The target was a bacterial acyltransferase: MNGALVMAEERIEIGSHCLISWNVGIADSDFHPLAPAQRIIDAHALAPFFKDRPPRPALRTAPVIISDNVWIGMNAIILKGVTIGENSVVAAGAVVTKSVPANVVVAGNPAVVTKQLDAS

The starting design was a 93-residue minibinder: GRIFRLKFNGLVVDLRKDGNVITLRLVSDKPLDTSRVTVRLREQDGYLVIAFYYEDDNGDVIDKEIRVPKPRGRPRVRVEESDRSLTVTITFN

Computed backbone of the complex, before any changes:
């Protein structure tokens, strides 16, 4: 994992023959709650100098599945609930917010299909 | 339940979290040289960071850091080996 960040709270699966480049982020959670009051509680739960910290609030999660032979370019981000279909390429710097079909290239933020690949 | 799985050249790496127990398991389809496996643990920002390194016979490398929510308490670590597997069990009390 060449400097990639993987944050697994619910479930992350990575298939065979994947190439995951430098500084890729893969996370199956929101890291912190969206609700402002819950974020205050989360900040207190994470404060390192308090002994009686509250438990962390529940985070929104959804599994991330990276299928076989996927290439994820450097600095790309894969968000919760995304499935990346086999043989697909995530271009460098892409932010993938929705599932990606097999045999495509996606690029941009938010990532969109930019090319169809020949699976043969 | 299982929260992470990675497949690499006949090796399956699983990470499970069951309450206050976190289990990293490597299972190979051939004899596993556990001297080629390094597992390091640290805590960061409410997460347990599990870094594992493995180099196979062909020189292909896994070098992964997995961050999971850290259970409360202090960790105790148990390592179990077999011919084709390595299990690292981390229990927080």

The site lay mostly along the target's N-terminal strands. The binder's first strand made backbone hydrogen bonds with target I12 and I14, and its sixth strand did the same with target M1, V6 and A8. From the fifth strand, binder Y47 reached target M7 and R56. All structures and effects on binding here were computed, and none was tested experimentally.

Each design was made from the running best, and substitutions always refer to the binder.

## Design 1: position 4

F4->A was expected to leave binding about as it was. The phenylalanine had rested against target V6, I12 and I14, whereas alanine only grazed target A8 and I12. Binder K7 picked up a contact with target G15, but the contacts did not readily explain why losing the ring cost so little. The starting design stayed the running best.

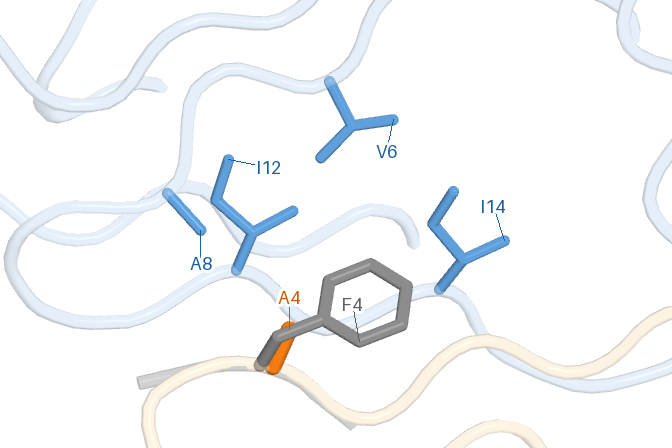
F4->A, with the old side chain in gray, the new one in orange, and target V6, A8, I12 and I14 in blue. Here and below, any dashes link polar atoms that lie close in one sampled model; a bond that most other predictions lack is treated as absent in the text.

## Design 2: positions 45 and 67

When D45->R/R67->F was introduced, predicted binding improved, and this became the running best. Either residue at 45 only brushed target L46. F67 kept the arginine's backbone bonds and its contacts with target L5 and M7, nonpolar neighbors that plausibly suit a ring better than a charge. Binder Y47 gained a hydrogen bond to target E9, while binder V68 eased away from target A8. This design alone could not divide the credit.

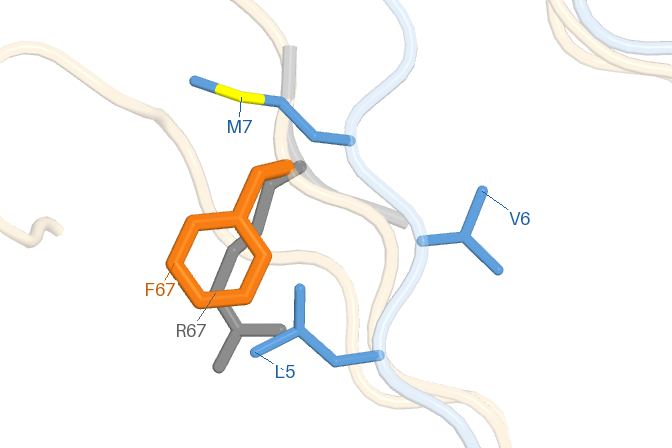
R67->F beside target L5, V6 and M7.

## Design 3: positions 3, 5 and 67

For I3->D/R5->K/F67->I, the prediction was a large loss of affinity. I3 had lain against target A8 and E10, R5 had paired with the target backbone, and F67 had covered target L5 and M7. The variant could not be placed reliably, leaving no new contacts to read. Aspartate near the acidic target E10 may have been unfavorable, but any of the substitutions could have contributed.

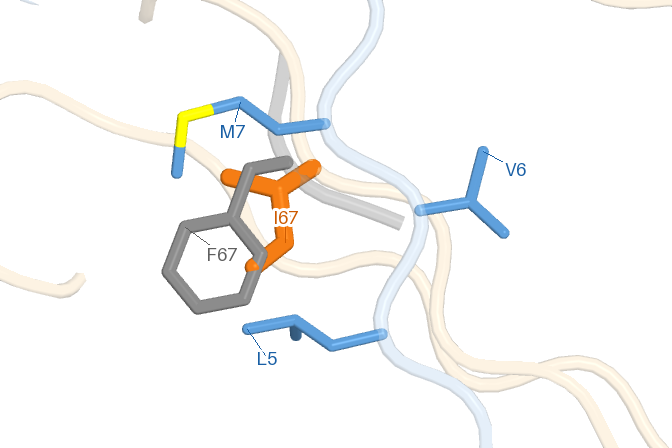
F67->I with target L5, V6 and M7.

## Design 4: positions 7, 66 and 67

Next came K7->R/I66->H/F67->V, modeled to bind far more weakly than the running best. No trustworthy bound arrangement emerged. Previously, K7 had bonded to the backbone of target I14, I66 had touched target V6, and F67 had met target L5 and M7. A more polar histidine and a smaller valine might have fitted that hydrophobic stretch poorly, though neither was tested alone.

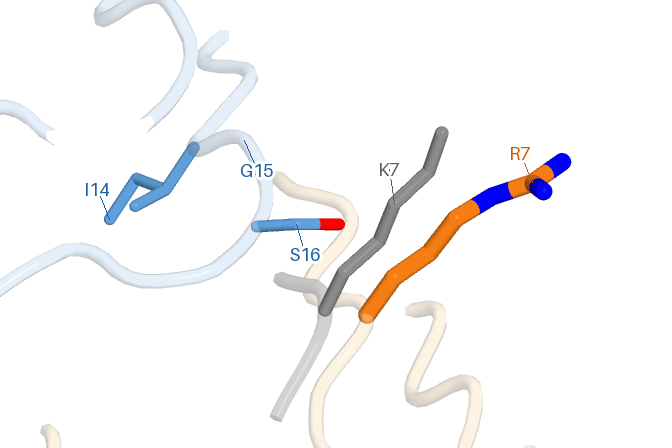
K7->R near target I14, G15 and S16, with the variant laid onto the earlier design's pose.

## Design 5: position 47

Against the running best, Y47->P was predicted to make a poorer binder. Tyrosine had nestled among target M7, E9 and R56, hydrogen bonding to the latter two. Proline made no lasting contact. It lacks tyrosine's reach and hydroxyl, and its missing backbone NH may also have unsettled the fifth strand.

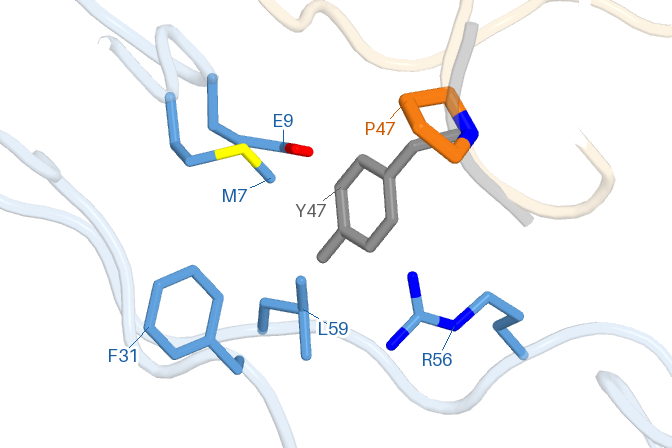
Y47->P with target M7, E9, F31, R56 and L59.

## Design 6: positions 2, 7 and 45

R2->L/K7->R/R45->D was expected to make little difference to binding. Position 2, in a loop, traded a salt bridge with target E13 for glancing contact with target E10 and R11. R7 kept the backbone bond to target I14, and D45 still skimmed target L46. Binder Y47 stopped packing against target R56. These losses were apparently affordable or offset, and the running best stood.

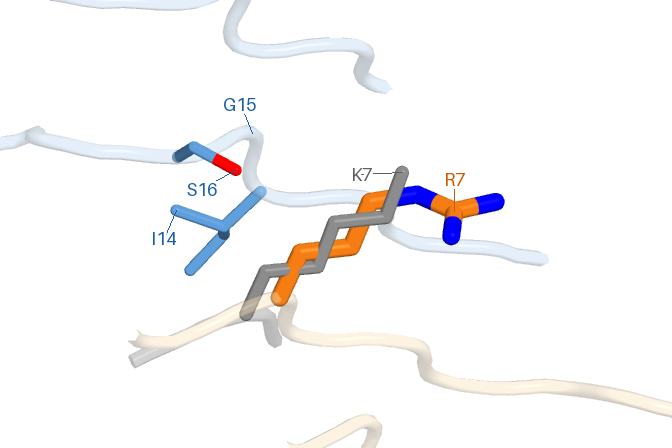
K7->R alongside target I14, G15 and S16.

## Design 7: positions 7 and 66

With K7->V/I66->Y introduced, computed binding weakened sharply. The binder's placement was too uncertain to show what became of K7's backbone bond to target I14 or I66's contact with target V6. As in design 4, a ring had replaced I66, hinting that this spot preferred an aliphatic side chain, although position 7 changed both times too.

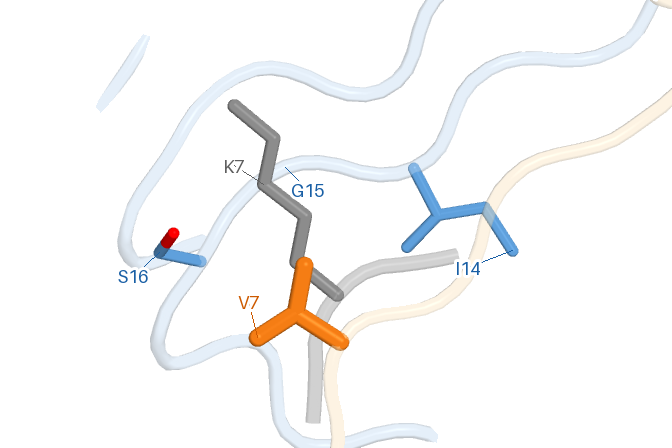
K7->V with target I14, G15 and S16.

## Design 8: position 3

The predicted outcome of I3->S was a loss of affinity. Serine kept the backbone bond to target I12 and added one to target E10, but gave up isoleucine's packing against target A8 and E10. Nonpolar bulk at this first-strand position seemed to be worth more than the extra hydrogen bond, and I3 stayed.

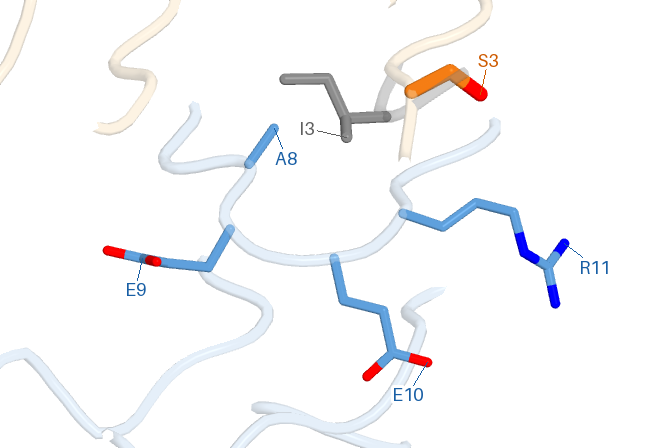
I3->S beside target A8, E9, E10 and R11.

## Design 9: position 64

The design carrying K64->V was modeled to bind far more strongly than the running best, and replaced it. Lysine had leaned only on target A4, whereas valine met target M1, A4 and V6. Valine favors strands and carries no charge, so it probably suited both the sixth strand and this hydrophobic patch. The gain came even though binder Y47 lost its hydrogen bond to target E9.

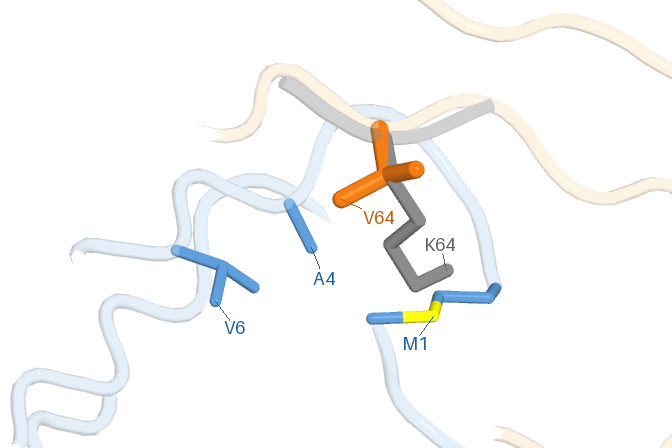
K64->V with target M1, A4 and V6.

## Design 10: positions 5 and 6

Against the new running best, R5->I/L6->M was predicted to give a comparable binder. I5 preserved the backbone bonds to target I12 and I14 and added contact with target E13. Binder M6 touched target M1 and I14, just as leucine had. The first strand's pairing was intact, which may explain the tolerance. Neither substitution was kept.

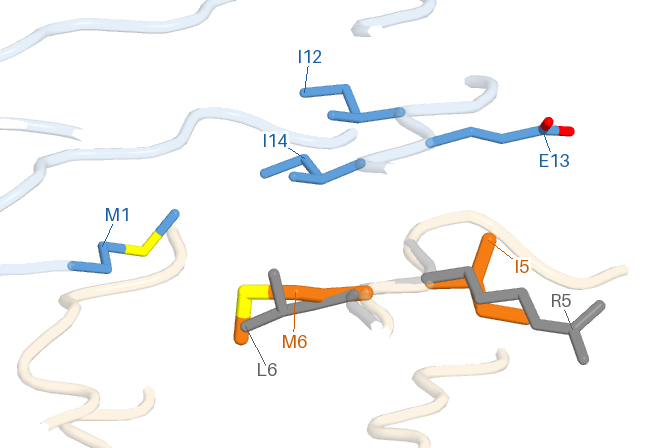
R5->I/L6->M with target M1, I12, E13 and I14.

## Design 11: positions 4, 63 and 67

F4->W/D63->T/F67->L was expected to weaken binding greatly. W4 held on to target I12 but lost target V6 and I14, and binder I66 also came off target V6. T63 kept its backbone bonds while its packing shifted from target N2 to G3, and L67 retained phenylalanine's partners. Since alanine had been tolerated at 4, crowding by tryptophan seemed likelier than a simple loss of contact there, but the cause was not isolated.

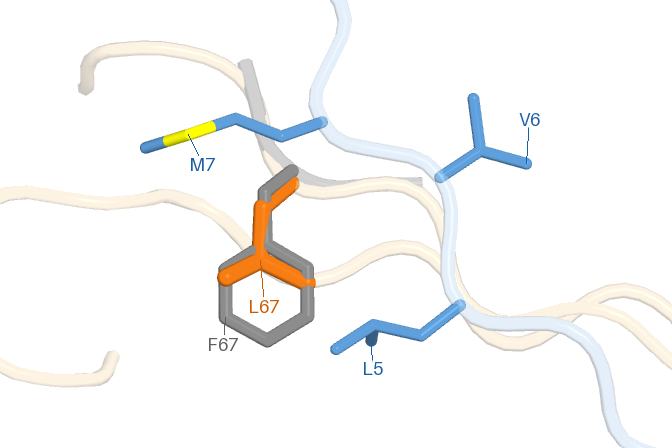
F67->L next to target L5, V6 and M7.

## Design 12: positions 63, 67 and 69

Introducing D63->N/F67->M/P69->N left predicted binding essentially unchanged. N63 reproduced aspartate's contacts, and M67 still covered target L5 and M7, suggesting that a flexible nonpolar chain could stand in for the ring. P69 had rested on target E9, whereas N69 only grazed target E9 and R56. Binder Y47 also lost its packing against target R56. The running best stood.

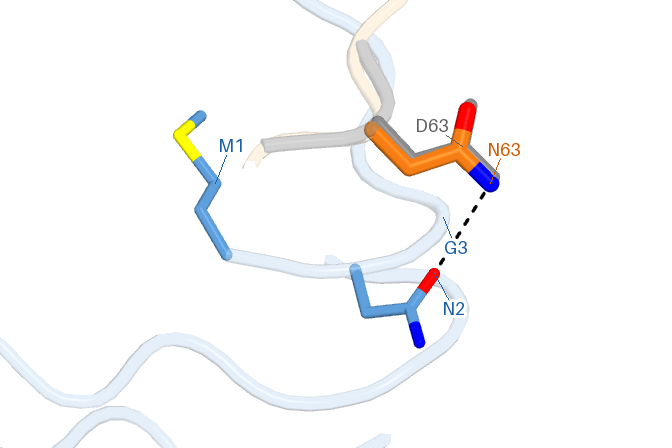
D63->N with target M1, N2 and G3.

## Design 13: position 69

For P69->R, the prediction was no appreciable change in affinity, so it was not adopted. Arginine maintained contact with target E9 and added a hydrogen bond to the backbone of target P57. It also brought a positive charge near target R56, which may have canceled the benefit.

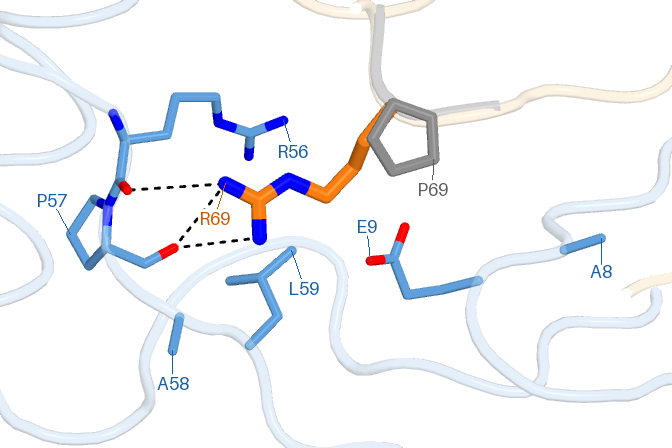
P69->R among target E9, R56, P57 and their neighbors.

## Design 14: positions 2, 16 and 69

R2->P/R16->F/P69->R was computed to bind more strongly than the running best, and all three substitutions were carried forward. P2 gave up the salt bridge to target E13 and only brushed target E10 and R11. Position 16, on the second strand, had no persistent target contact before or after. R69 repeated its contacts from design 13 and now formed a salt bridge with target E9. That may have helped, but P69->R alone had been neutral, so the gain belonged to the combination.

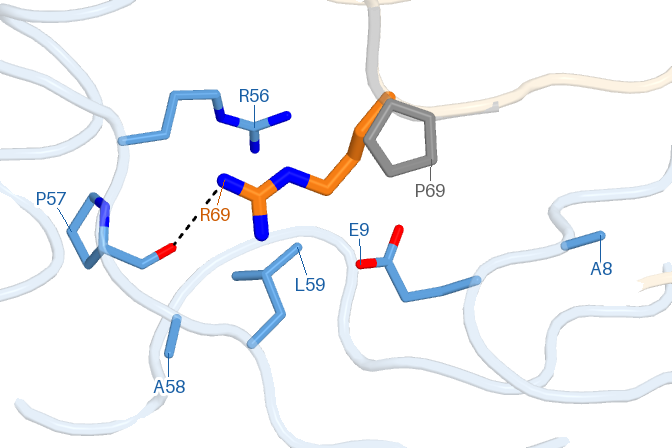
P69->R with target A8, E9 and the loop from R56 to L59.

## Design 15: positions 2, 45 and 47

Compared with the running best, P2->L/R45->D/Y47->P was predicted to be a poorer binder. L2 settled against target R11, and D45 remained at the fringe of target L46. P47 lost tyrosine's hold on target M7 and R56, while binder I3, D63 and R69 loosened from target E9, G3 and P57, respectively. Given design 5, the proline at 47 was the likeliest cause.

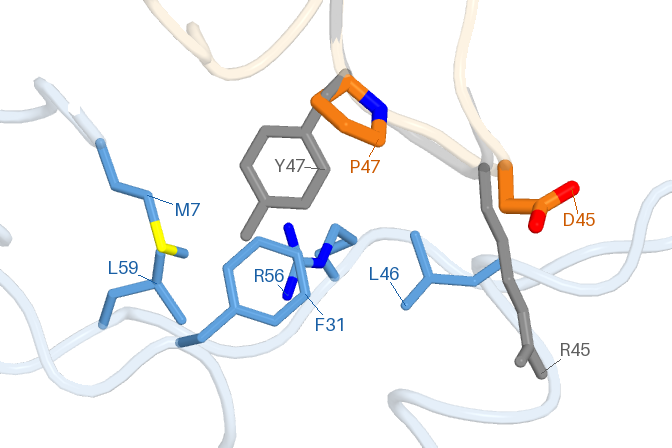
Y47->P/R45->D with target M7, F31, L46, R56 and L59.

## Design 16: position 68

V68->I was expected to leave binding much the same. Both side chains made only slight contact with target A8 from the sixth strand, so the extra carbon apparently found nothing useful to cover. Valine stayed.

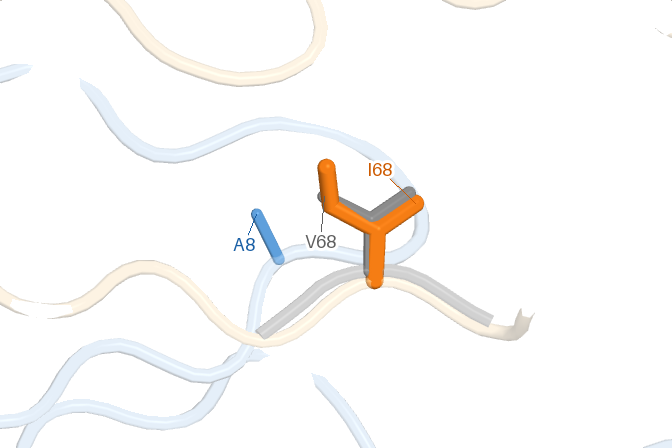
V68->I beside target A8.

## Design 17: position 45

When R45->D was introduced alone, modeled binding hardly moved, and R45 was retained. Both residues skimmed target L46 from their loop, and aspartate also grazed target R56. Such indifference to a charge reversal suggested that R67->F had supplied the gain in design 2, although the binder had changed elsewhere since then.

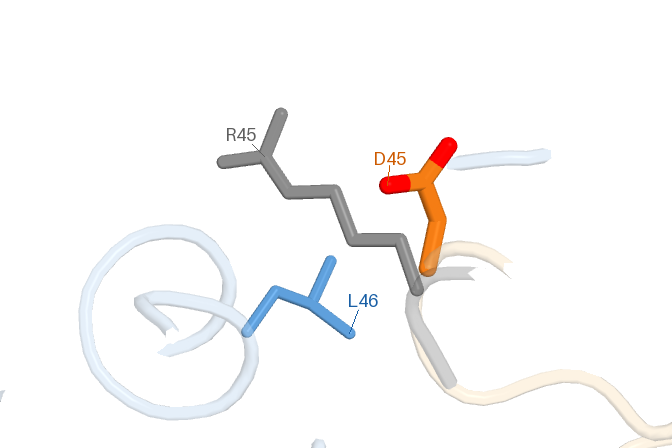
R45->D near target L46.

## Design 18: positions 2, 63 and 65

The predicted outcome of P2->E/D63->L/E65->M was a steep loss of affinity. E2 gained a salt bridge to target R11. M65 kept its backbone bonds and reached target L5, which binder F67 no longer covered. L63 lost the backbone bond to target M1. Frayed pairing at the target's N-terminus was one possible reason, but the contacts did not clearly account for so large a drop.

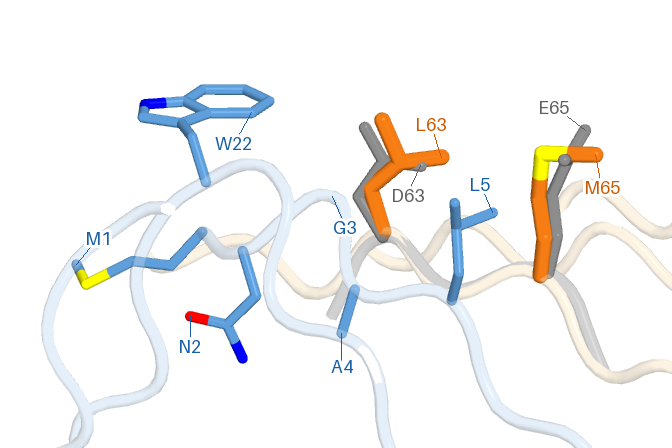
D63->L/E65->M with target M1 through L5 and W22.

## Design 19: positions 3, 7 and 65

The design with I3->V/K7->Y/E65->I was modeled to bind about as strongly as the running best, and was not kept. V3 preserved isoleucine's contacts with target A8, E9 and E10. Y7 added packing against target E13 and G15, and I65 against target L5, both with backbone bonds intact. Binder R5, R69 and R72 gained contacts too, but binder L6 left target M1 and binder F67 left target L5. The gains and losses may have balanced.

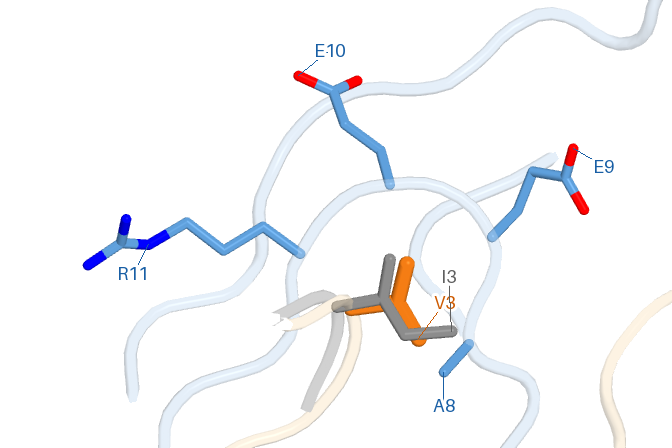
I3->V with target A8, E9, E10 and R11.

## What the predictions favored

The overall best was design 14: GPIFRLKFNGLVVDLFKDGNVITLRLVSDKPLDTSRVTVRLREQRGYLVIAFYYEDDNGDVIDVEIFVRKPRGRPRVRVEESDRSLTVTITFN

It carried R2->P/R16->F/D45->R/K64->V/R67->F/P69->R and was predicted to bind far better than the start, with a confidently modeled interface.

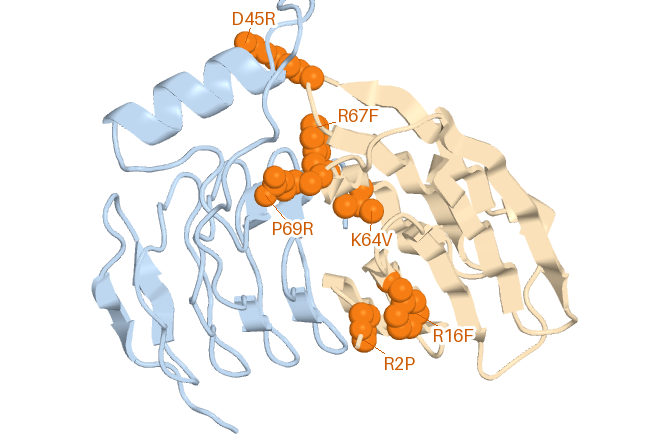
The final complex, with the target in pale blue, the binder in pale orange, and side chains that differ from the start as orange spheres.

The predictions favored a binder that paired its first and sixth strands with the target's backbone and covered the neighboring surface with nonpolar side chains. The clearest preference was valine over lysine at binder position 64, facing target M1, A4 and V6. Position 3 favored isoleucine over serine, with valine tolerated in combination. Position 67 appeared to suit phenylalanine or methionine over target L5 and M7, while binder Y47 supplied a ring and a hydrogen bond at target R56.

There was more freedom at binder positions 2, 5, 7, 45, 68 and 69, and position 4 accepted alanine. An added hydrogen bond or salt bridge was no guarantee of stronger predicted binding.

The predictions argued directly against serine at 3 and proline at 47. More tentatively, because these appeared only alongside other substitutions, they disfavored aspartate at 3, tryptophan at 4, leucine or threonine at 63, aromatic rings in place of I66, and branched aliphatic side chains in place of F67.